The target is type-4 uracil-DNA glycosylase.

Target sequence: MNAAKPKVSIMMIGEQPGDREDKEGRPFVGPAGQLLDQCLEEAGIDRRDVYVTNTVKHFKWEPRGKLRIHKKPNMKEIHACRPWLEAELETVKPTLIVCLGAVASHSLLGSNLKITKVHGKVQQVEGLPPIIATLHPSAILRAHTDEDRHRQRHTLIDDLSRAAKFLSQ

Starting minibinder sequence: SYTPKKVFKMLIKEIRKELDAGEFDAYVGYMASQFRMLFDVLEARLKENPEEYAENEKLIKEVRELLEELERKVKEAQQ

This is the structural model for those sequences.
Amino acid sequence: MNAAKPKVSIMMIGEQPGDREDKEGRPFVGPAGQLLDQCLEEAGIDRRDVYVTNTVKHFKWEPRGKLRIHKKPNMKEIHACRPWLEAELETVKPTLIVCLGAVASHSLLGSNLKITKVHGKVQQVEGLPPIIATLHPSAILRAHTDEDRHRQRHTLIDDLSRAAKFLSQ
Amino acid sequence: SYTPKKVFKMLIKEIRKELDAGEFDAYVGYMASQFRMLFDVLEARLKENPEEYAENEKLIKEVRELLEELERKVKEAQQ
């Protein structure tokens, strides 16, 4: 009997926990995580092969009535969390990294990266596994029109499908 | 470089920090689940190499005990 689980193939790195994730103490449990799960399934990626984490470990927010409104992390917060992310990378040793959104992408690929030009394309960085940058699910949920949301959802699925194809080679 | 010993020591330090602070809110719950995921991956990797596991056995036991205590505290606070 094989007591070991299959090794993790993909490490997905988001920006920070969302409001629901912060309240429930687990990554990607809210609407963005549900969308991500749907897109992974459609791309043929087994969720059990995926290790999910964030660039910053704290949900950054400000109050608006009874609601907590998402606020982007600054560079000081990103740097403070970098050692933890590096420990995760060296421990998990993923075959592929998927950066979800600009914060994660810039953290690993540099601030000059234009996601609209490079998403879905395998990027190489010295000392890191191959990286594919793509849209963050929460940005898709915030799309201005249903048409844009549908288009962006397909972009995420297509990028994840390219990740799956890369892994099968 | 983050060797297994360094990662276990980071975990011990961070778990003790949360236990010492004594506030087991949702943020601490999130951190506990991240500590668990990282620990489980590292332990599974080491179990594949008995000599390496043996070299880290004391740290593994310490992390496991601290993490179980933190998880217990978080669960109690969520009820």

No experiment stands behind the structures or binding outcomes described here; all are predictions.

The first trial makes the binder edits Tyr2Phe/Leu42Tyr/Glu48Asp, and the predicted result is a large loss in affinity. In the starting design, binder Tyr2 lies against target Pro83, Glu86, Ala87 and Glu90 and hydrogen-bonds to the Pro83 backbone. On the binder's second helix, Leu42 rests on target Thr91, while Glu48 has no stable partner. The variant cannot be placed reliably on the target, so the missing hydroxyl at 2 and the added bulk at 42 are only possible causes. The starting design remains the current lead.

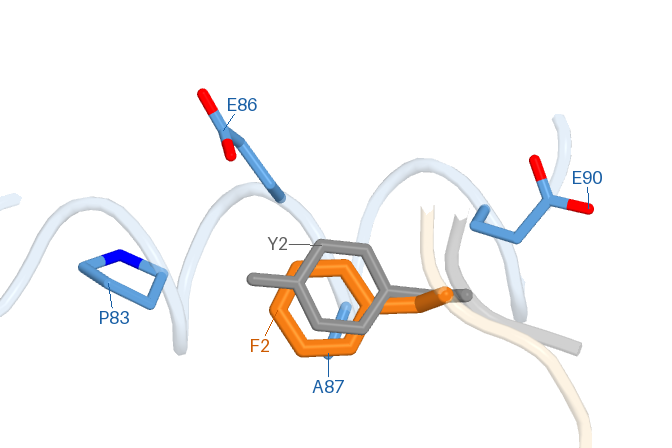
Tyr2Phe beside target Pro83, Glu86, Ala87 and Glu90, with the old side chain gray, the new one orange and target residues blue. These views use one predicted model apiece and draw its polar contacts as dashes; the description keeps to bonds found in a majority of the models.

In silico, Ser1Tyr/Tyr30Ile should leave affinity about the same. Binder position 1 only grazes target Glu90 either way. Isoleucine at 30 gives up tyrosine's hydrogen bond to target Asn54 and its packing against Pro27 and Lys57, but keeps Pro17, Gly25 and Arg26, adds Asp22, and preserves the backbone-to-backbone bond with Gly25. A smaller hydrophobic group apparently serves this loop surface adequately. The edits are not kept.

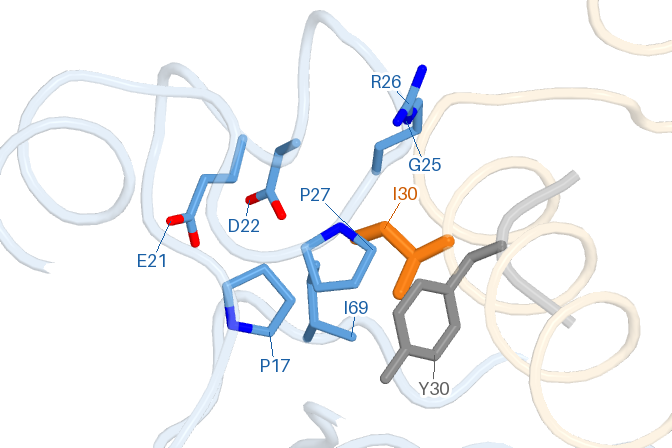
Tyr30Ile among target Pro17, Asp22, Gly25, Arg26 and Pro27.

Per the model, binding after Met37Gln moves upward. On the binder's second helix, methionine lies against target Tyr51. Glutamine keeps that contact and adds a hydrogen bond to the backbone of target Val52, as does binder Gln34, although binder Tyr27 stops packing against target His58. An amide of similar reach plausibly suits this strand because it can both cover the ring and satisfy an exposed backbone group. This design becomes the current lead.

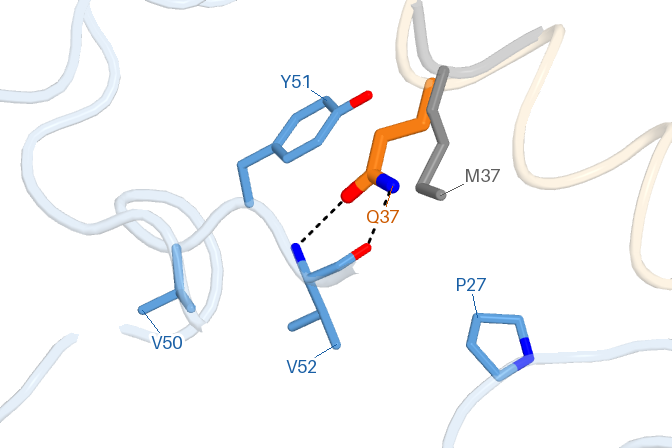
Met37Gln beside target Pro27, Val50, Tyr51 and Val52.

The computed consequence of Tyr27Phe/Asp40Asn is essentially preserved binding. The binder's ring at 27 trades target Asp22 for His58, and position 40 loses a faint contact with target Ala3. Elsewhere, hydrogen bonds to the target backbone lapse at Pro83 and Val52 and appear at Gly25. Neither the hydroxyl at 27 nor the charge at 40 seems essential, and the current lead stands.

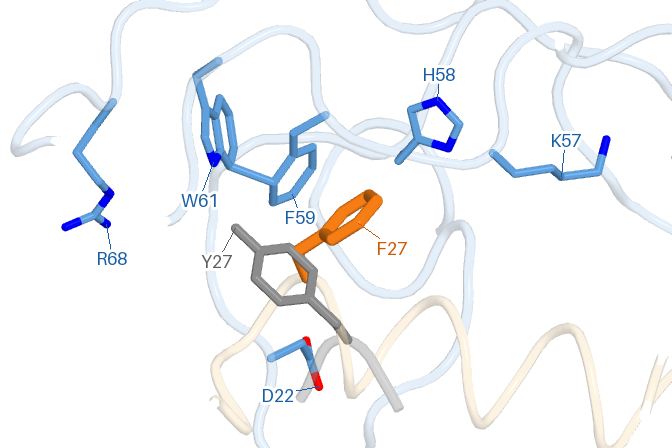
Tyr27Phe near target Asp22, Lys57 and His58.

For Gln37Pro/Arg45Glu, the model expects binding to fall sharply. In the current lead, binder Gln37 bonds to the backbone of target Val52, and binder Arg45 to that of target Thr91. No dependable complex emerges for the variant. Proline tends to disrupt a helix, and glutamate cannot replace arginine as a hydrogen-bond donor, so either edit could be responsible. Both are discarded.

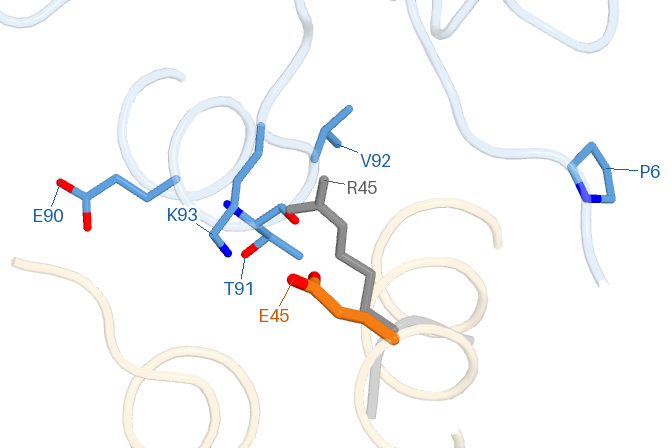
Arg45Glu near target Glu90, Thr91, Val92 and Lys93.

From what the model says, Val41Leu/Leu42Ser/Glu48His likely diminishes binding greatly. Binder Val41 and Leu42 had covered target Tyr51, Val92 and Thr91, while Glu48 only brushed target Pro6. The variant's placement is too uncertain to give new contacts. Enlarging one hydrophobic residue while making its neighbour small and polar may spoil the fit, and the current lead is retained.

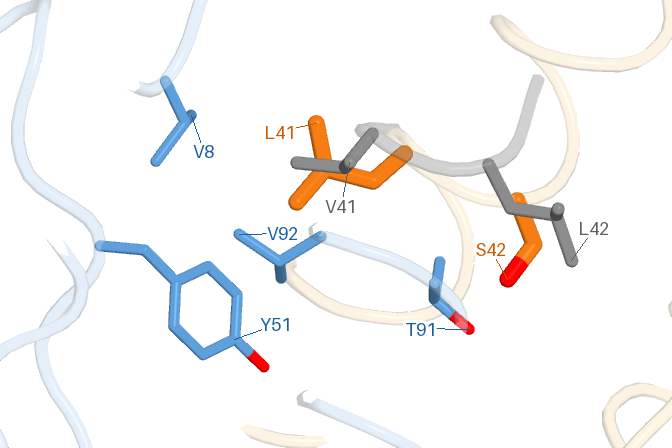
Val41Leu/Leu42Ser facing target Val8, Tyr51, Thr91 and Val92.

The prediction for Phe35Lys reads as a loss in affinity. Binder Phe35 lies against target Trp84, which lysine scarcely reaches, and binder Tyr30 also loses its packing and backbone bond with target Gly25. In this setting, removing the ring probably leaves the tryptophan less covered without adequate compensation. The current lead is unchanged.

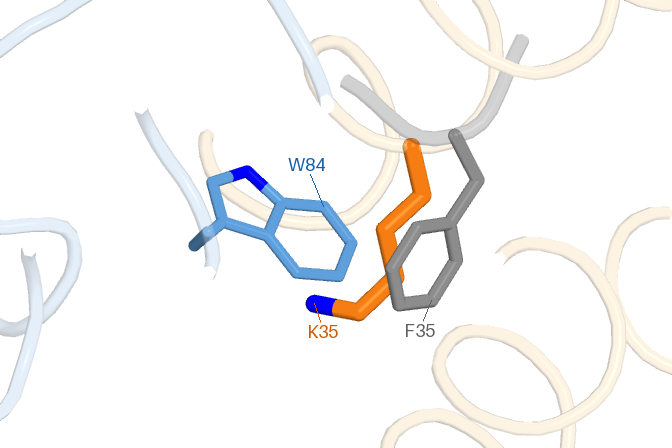
Phe35Lys beside target Trp84.

In silico, Gln34Val should lower affinity for the target. Binder Gln34 hydrogen-bonds to target Thr53 and the Val52 backbone, whereas valine makes only glancing contact with target Glu88. A short, nonpolar side chain cannot supply those bonds to the strand, which likely explains the decline. Glutamine stays.

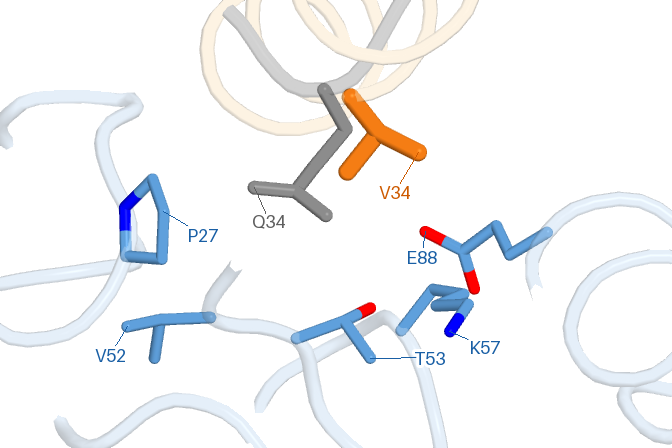
Gln34Val near target Val52, Thr53 and Glu88.

Modelled binding after Gln37Tyr/Val41Leu moves steeply downward. Tyrosine at binder position 37 still meets target Tyr51 but lacks the bond to Val52, and leucine at 41 leaves target Tyr51 and Val92 for Thr91. The whole binder shifts, breaking the backbone bonds from its Tyr2 to target Glu90 and from its Tyr30 to target Gly25. The larger side chains may not fit together here, and neither is adopted.

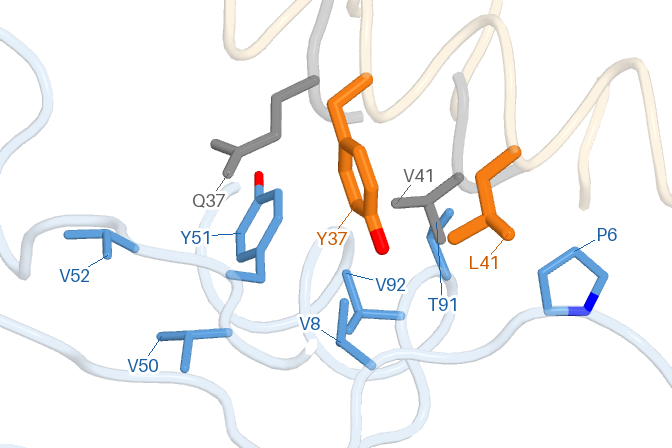
Gln37Tyr/Val41Leu facing target Tyr51, Val52, Thr91 and Val92.

The predicted consequence of Tyr27His/Ser33Gly is little change in binding. Where binder Tyr27 simply leaned on target Asp22, histidine hydrogen-bonds to both Asp22 and His58. Glycine at 33 gives up light contacts with the target loop from Gly25 to Pro27, and binder Gln34 loses its bond to target Val52. Gains and losses may cancel, and the current lead stands.

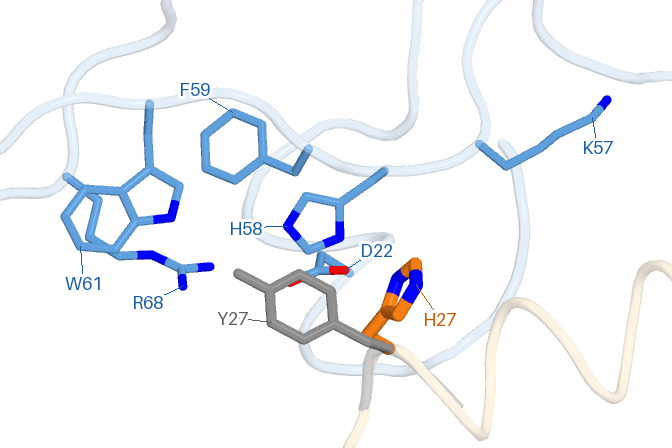
Tyr27His near target Asp22, Lys57 and His58.

For Tyr2Ala/Tyr27Leu/Leu42Tyr, the model expects binding to fall a long way. Alanine at binder position 2 retains only a trace of contact with target Glu90, leucine at 27 exchanges target Asp22 for His58, and tyrosine at 42 still meets target Thr91. The binder repositions, and its Met10 and Leu38 come away from target Trp84. Losing the broad Tyr2 contact is a plausible cause, as is bulk at 42. None of the edits is kept.

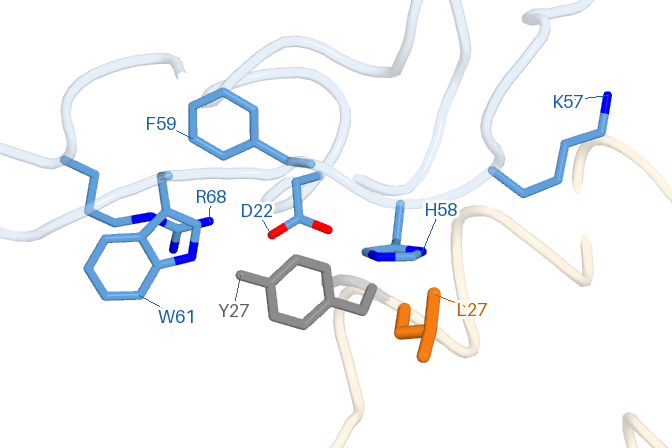
Tyr27Leu near target Asp22, Lys57 and His58.

By the model's account, Leu38Met/Asp40His/Ala44Lys likely weakens binding severely. Methionine at binder position 38 touches the same target residues as leucine: Trp84, Glu88 and Thr91. Histidine at 40 loses a marginal contact with target Ala3, and lysine at 44 gains one with target Pro6. These contacts do not explain so large a drop. The edits are dropped.

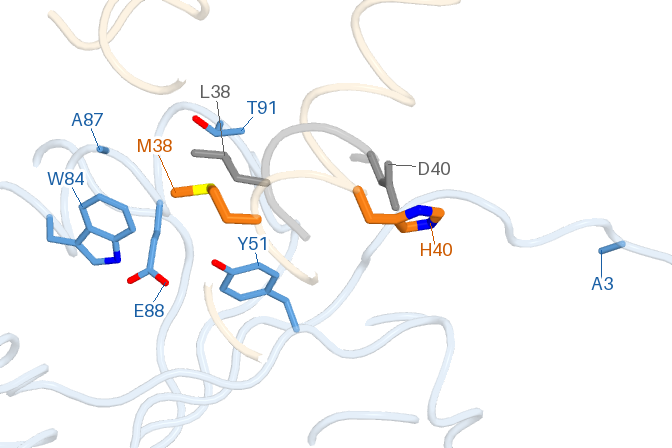
Leu38Met/Asp40His with target Ala3, Trp84, Glu88 and Thr91.

The computed reading of Gly29Ala/Arg45Met/Glu48Lys is a loss in affinity. Alanine at binder position 29 sits more fully against target Gly25, and lysine at 48 loses a slight contact with target Pro6. Methionine at 45 removes a like-charge approach to target Lys93, but also the packing there and the bond to the Thr91 backbone. That bond may matter more than the repulsion, though this trial does not isolate it. The current lead remains.

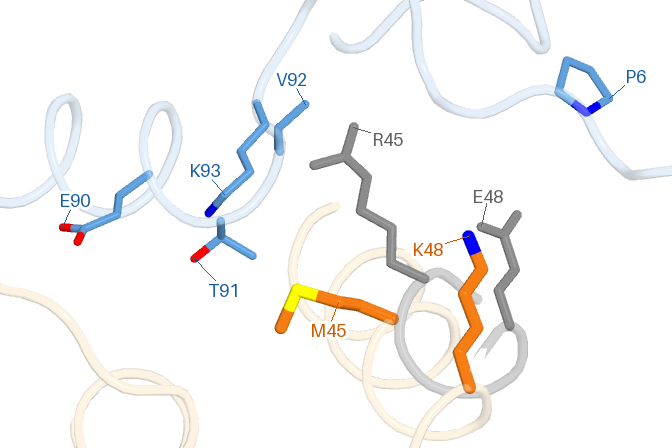
Arg45Met/Glu48Lys near target Pro6, Thr91 and Lys93.

In silico, Phe8Leu/Tyr27Glu/Met31Gln should raise affinity. Binder position 8 has no lasting target contact before or after. Tyr27 had rested on target Asp22, and Met31 had only skimmed target Lys57 and His58; now Glu27 and Gln31 both pack against His58 and hydrogen-bond to it. Glu27 also makes a backbone-to-backbone bond with Asp22, despite their like charges. Polar partners for the histidine plausibly help, but the credit belongs to the set, which enters the current lead.

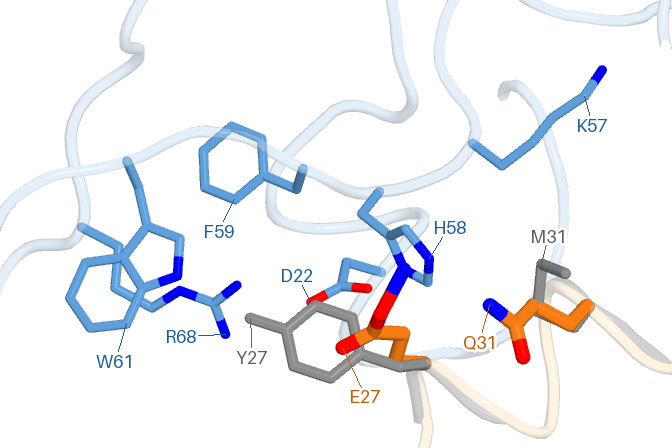
Tyr27Glu/Met31Gln near target Asp22, Lys57 and His58.

Per the model, binding after Ala26Gly/Phe35Lys moves upward. Glycine at binder position 26 exchanges packing against target Lys23 for light contacts spread over Glu21, Asp22, Lys23 and Gly25. Lysine at 35 leaves target Trp84, but binder Glu14 now lies against it. Binder Tyr30 gains target Glu21, and Gln31 switches its hydrogen bond from target His58 to the Lys57 backbone. Since Phe35Lys alone was unfavourable earlier, the difference presumably comes from Gly26, the edits adopted in between, or both. The pair is carried forward.

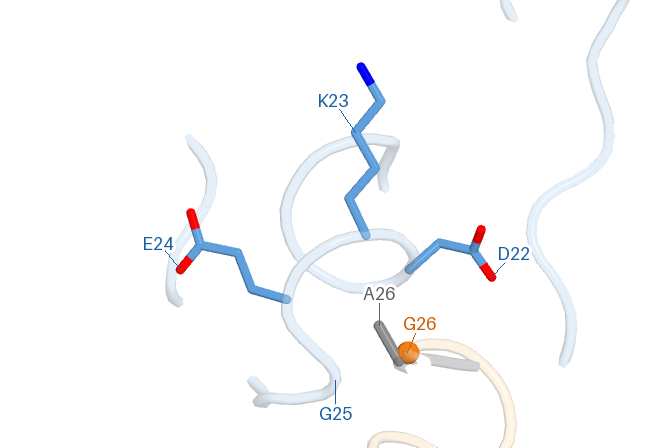
Ala26Gly beside target Asp22, Lys23, Glu24 and Gly25.

The expected consequence of Glu65Ala is preserved binding. This position on the binder's third helix has no persistent target contact with either side chain, consistent with the lack of effect. The edit is not retained.

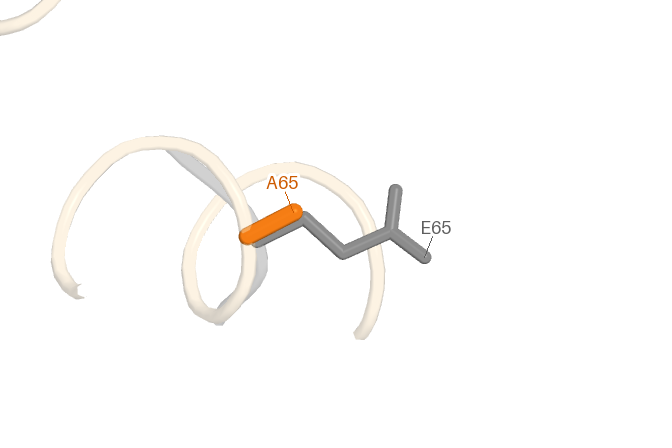
Glu65Ala, with no target residue close enough to draw.

The best design overall carries Phe8Leu/Ala26Gly/Tyr27Glu/Met31Gln/Phe35Lys/Met37Gln. It is predicted to bind far better than the starting design, through a confidently modelled interface.

Final sequence: SYTPKKVLKMLIKEIRKELDAGEFDGEVGYQASQKRQLFDVLEARLKENPEEYAENEKLIKEVRELLEELERKVKEAQQ

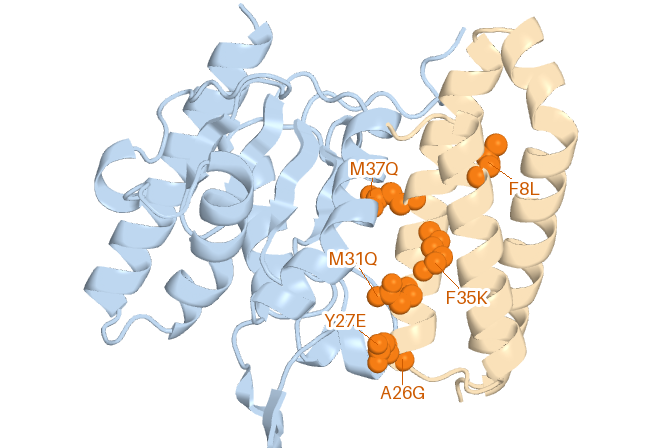
The final complex, with the target pale blue, the binder pale orange and side chains that differ from the start as orange spheres.

For this target, the predictions favor hydrophobic coverage of its helix from Pro83 to Val92 and the nearby Tyr51. Binder Tyr2, Met10, Leu11, Leu38, Val41 and Leu42 supply most of it. Position 30 covers a target loop with either tyrosine or isoleucine, holding a backbone bond to target Gly25.

Around this core, they favor polar side chains that reach the target's backbone: glutamine at 37 for Val52, glutamine at 31 for Lys57, and arginine at 45 for Glu90 and Thr91. Glutamine is also preferred to valine at 34, although it is not among the final contacts. Binder position 27 tolerates several residues, and glutamate bonded to target His58 belongs to the favored combination, as does glycine at 26 with lysine at 35.

The predictions argue against removing Phe35 on its own in the setting tested. With less certainty, because these edits came in groups, they also discourage replacing binder Tyr2, Leu38 or Arg45, placing proline or a bulky ring at 37, enlarging Val41, and making Leu42 either aromatic or small and polar.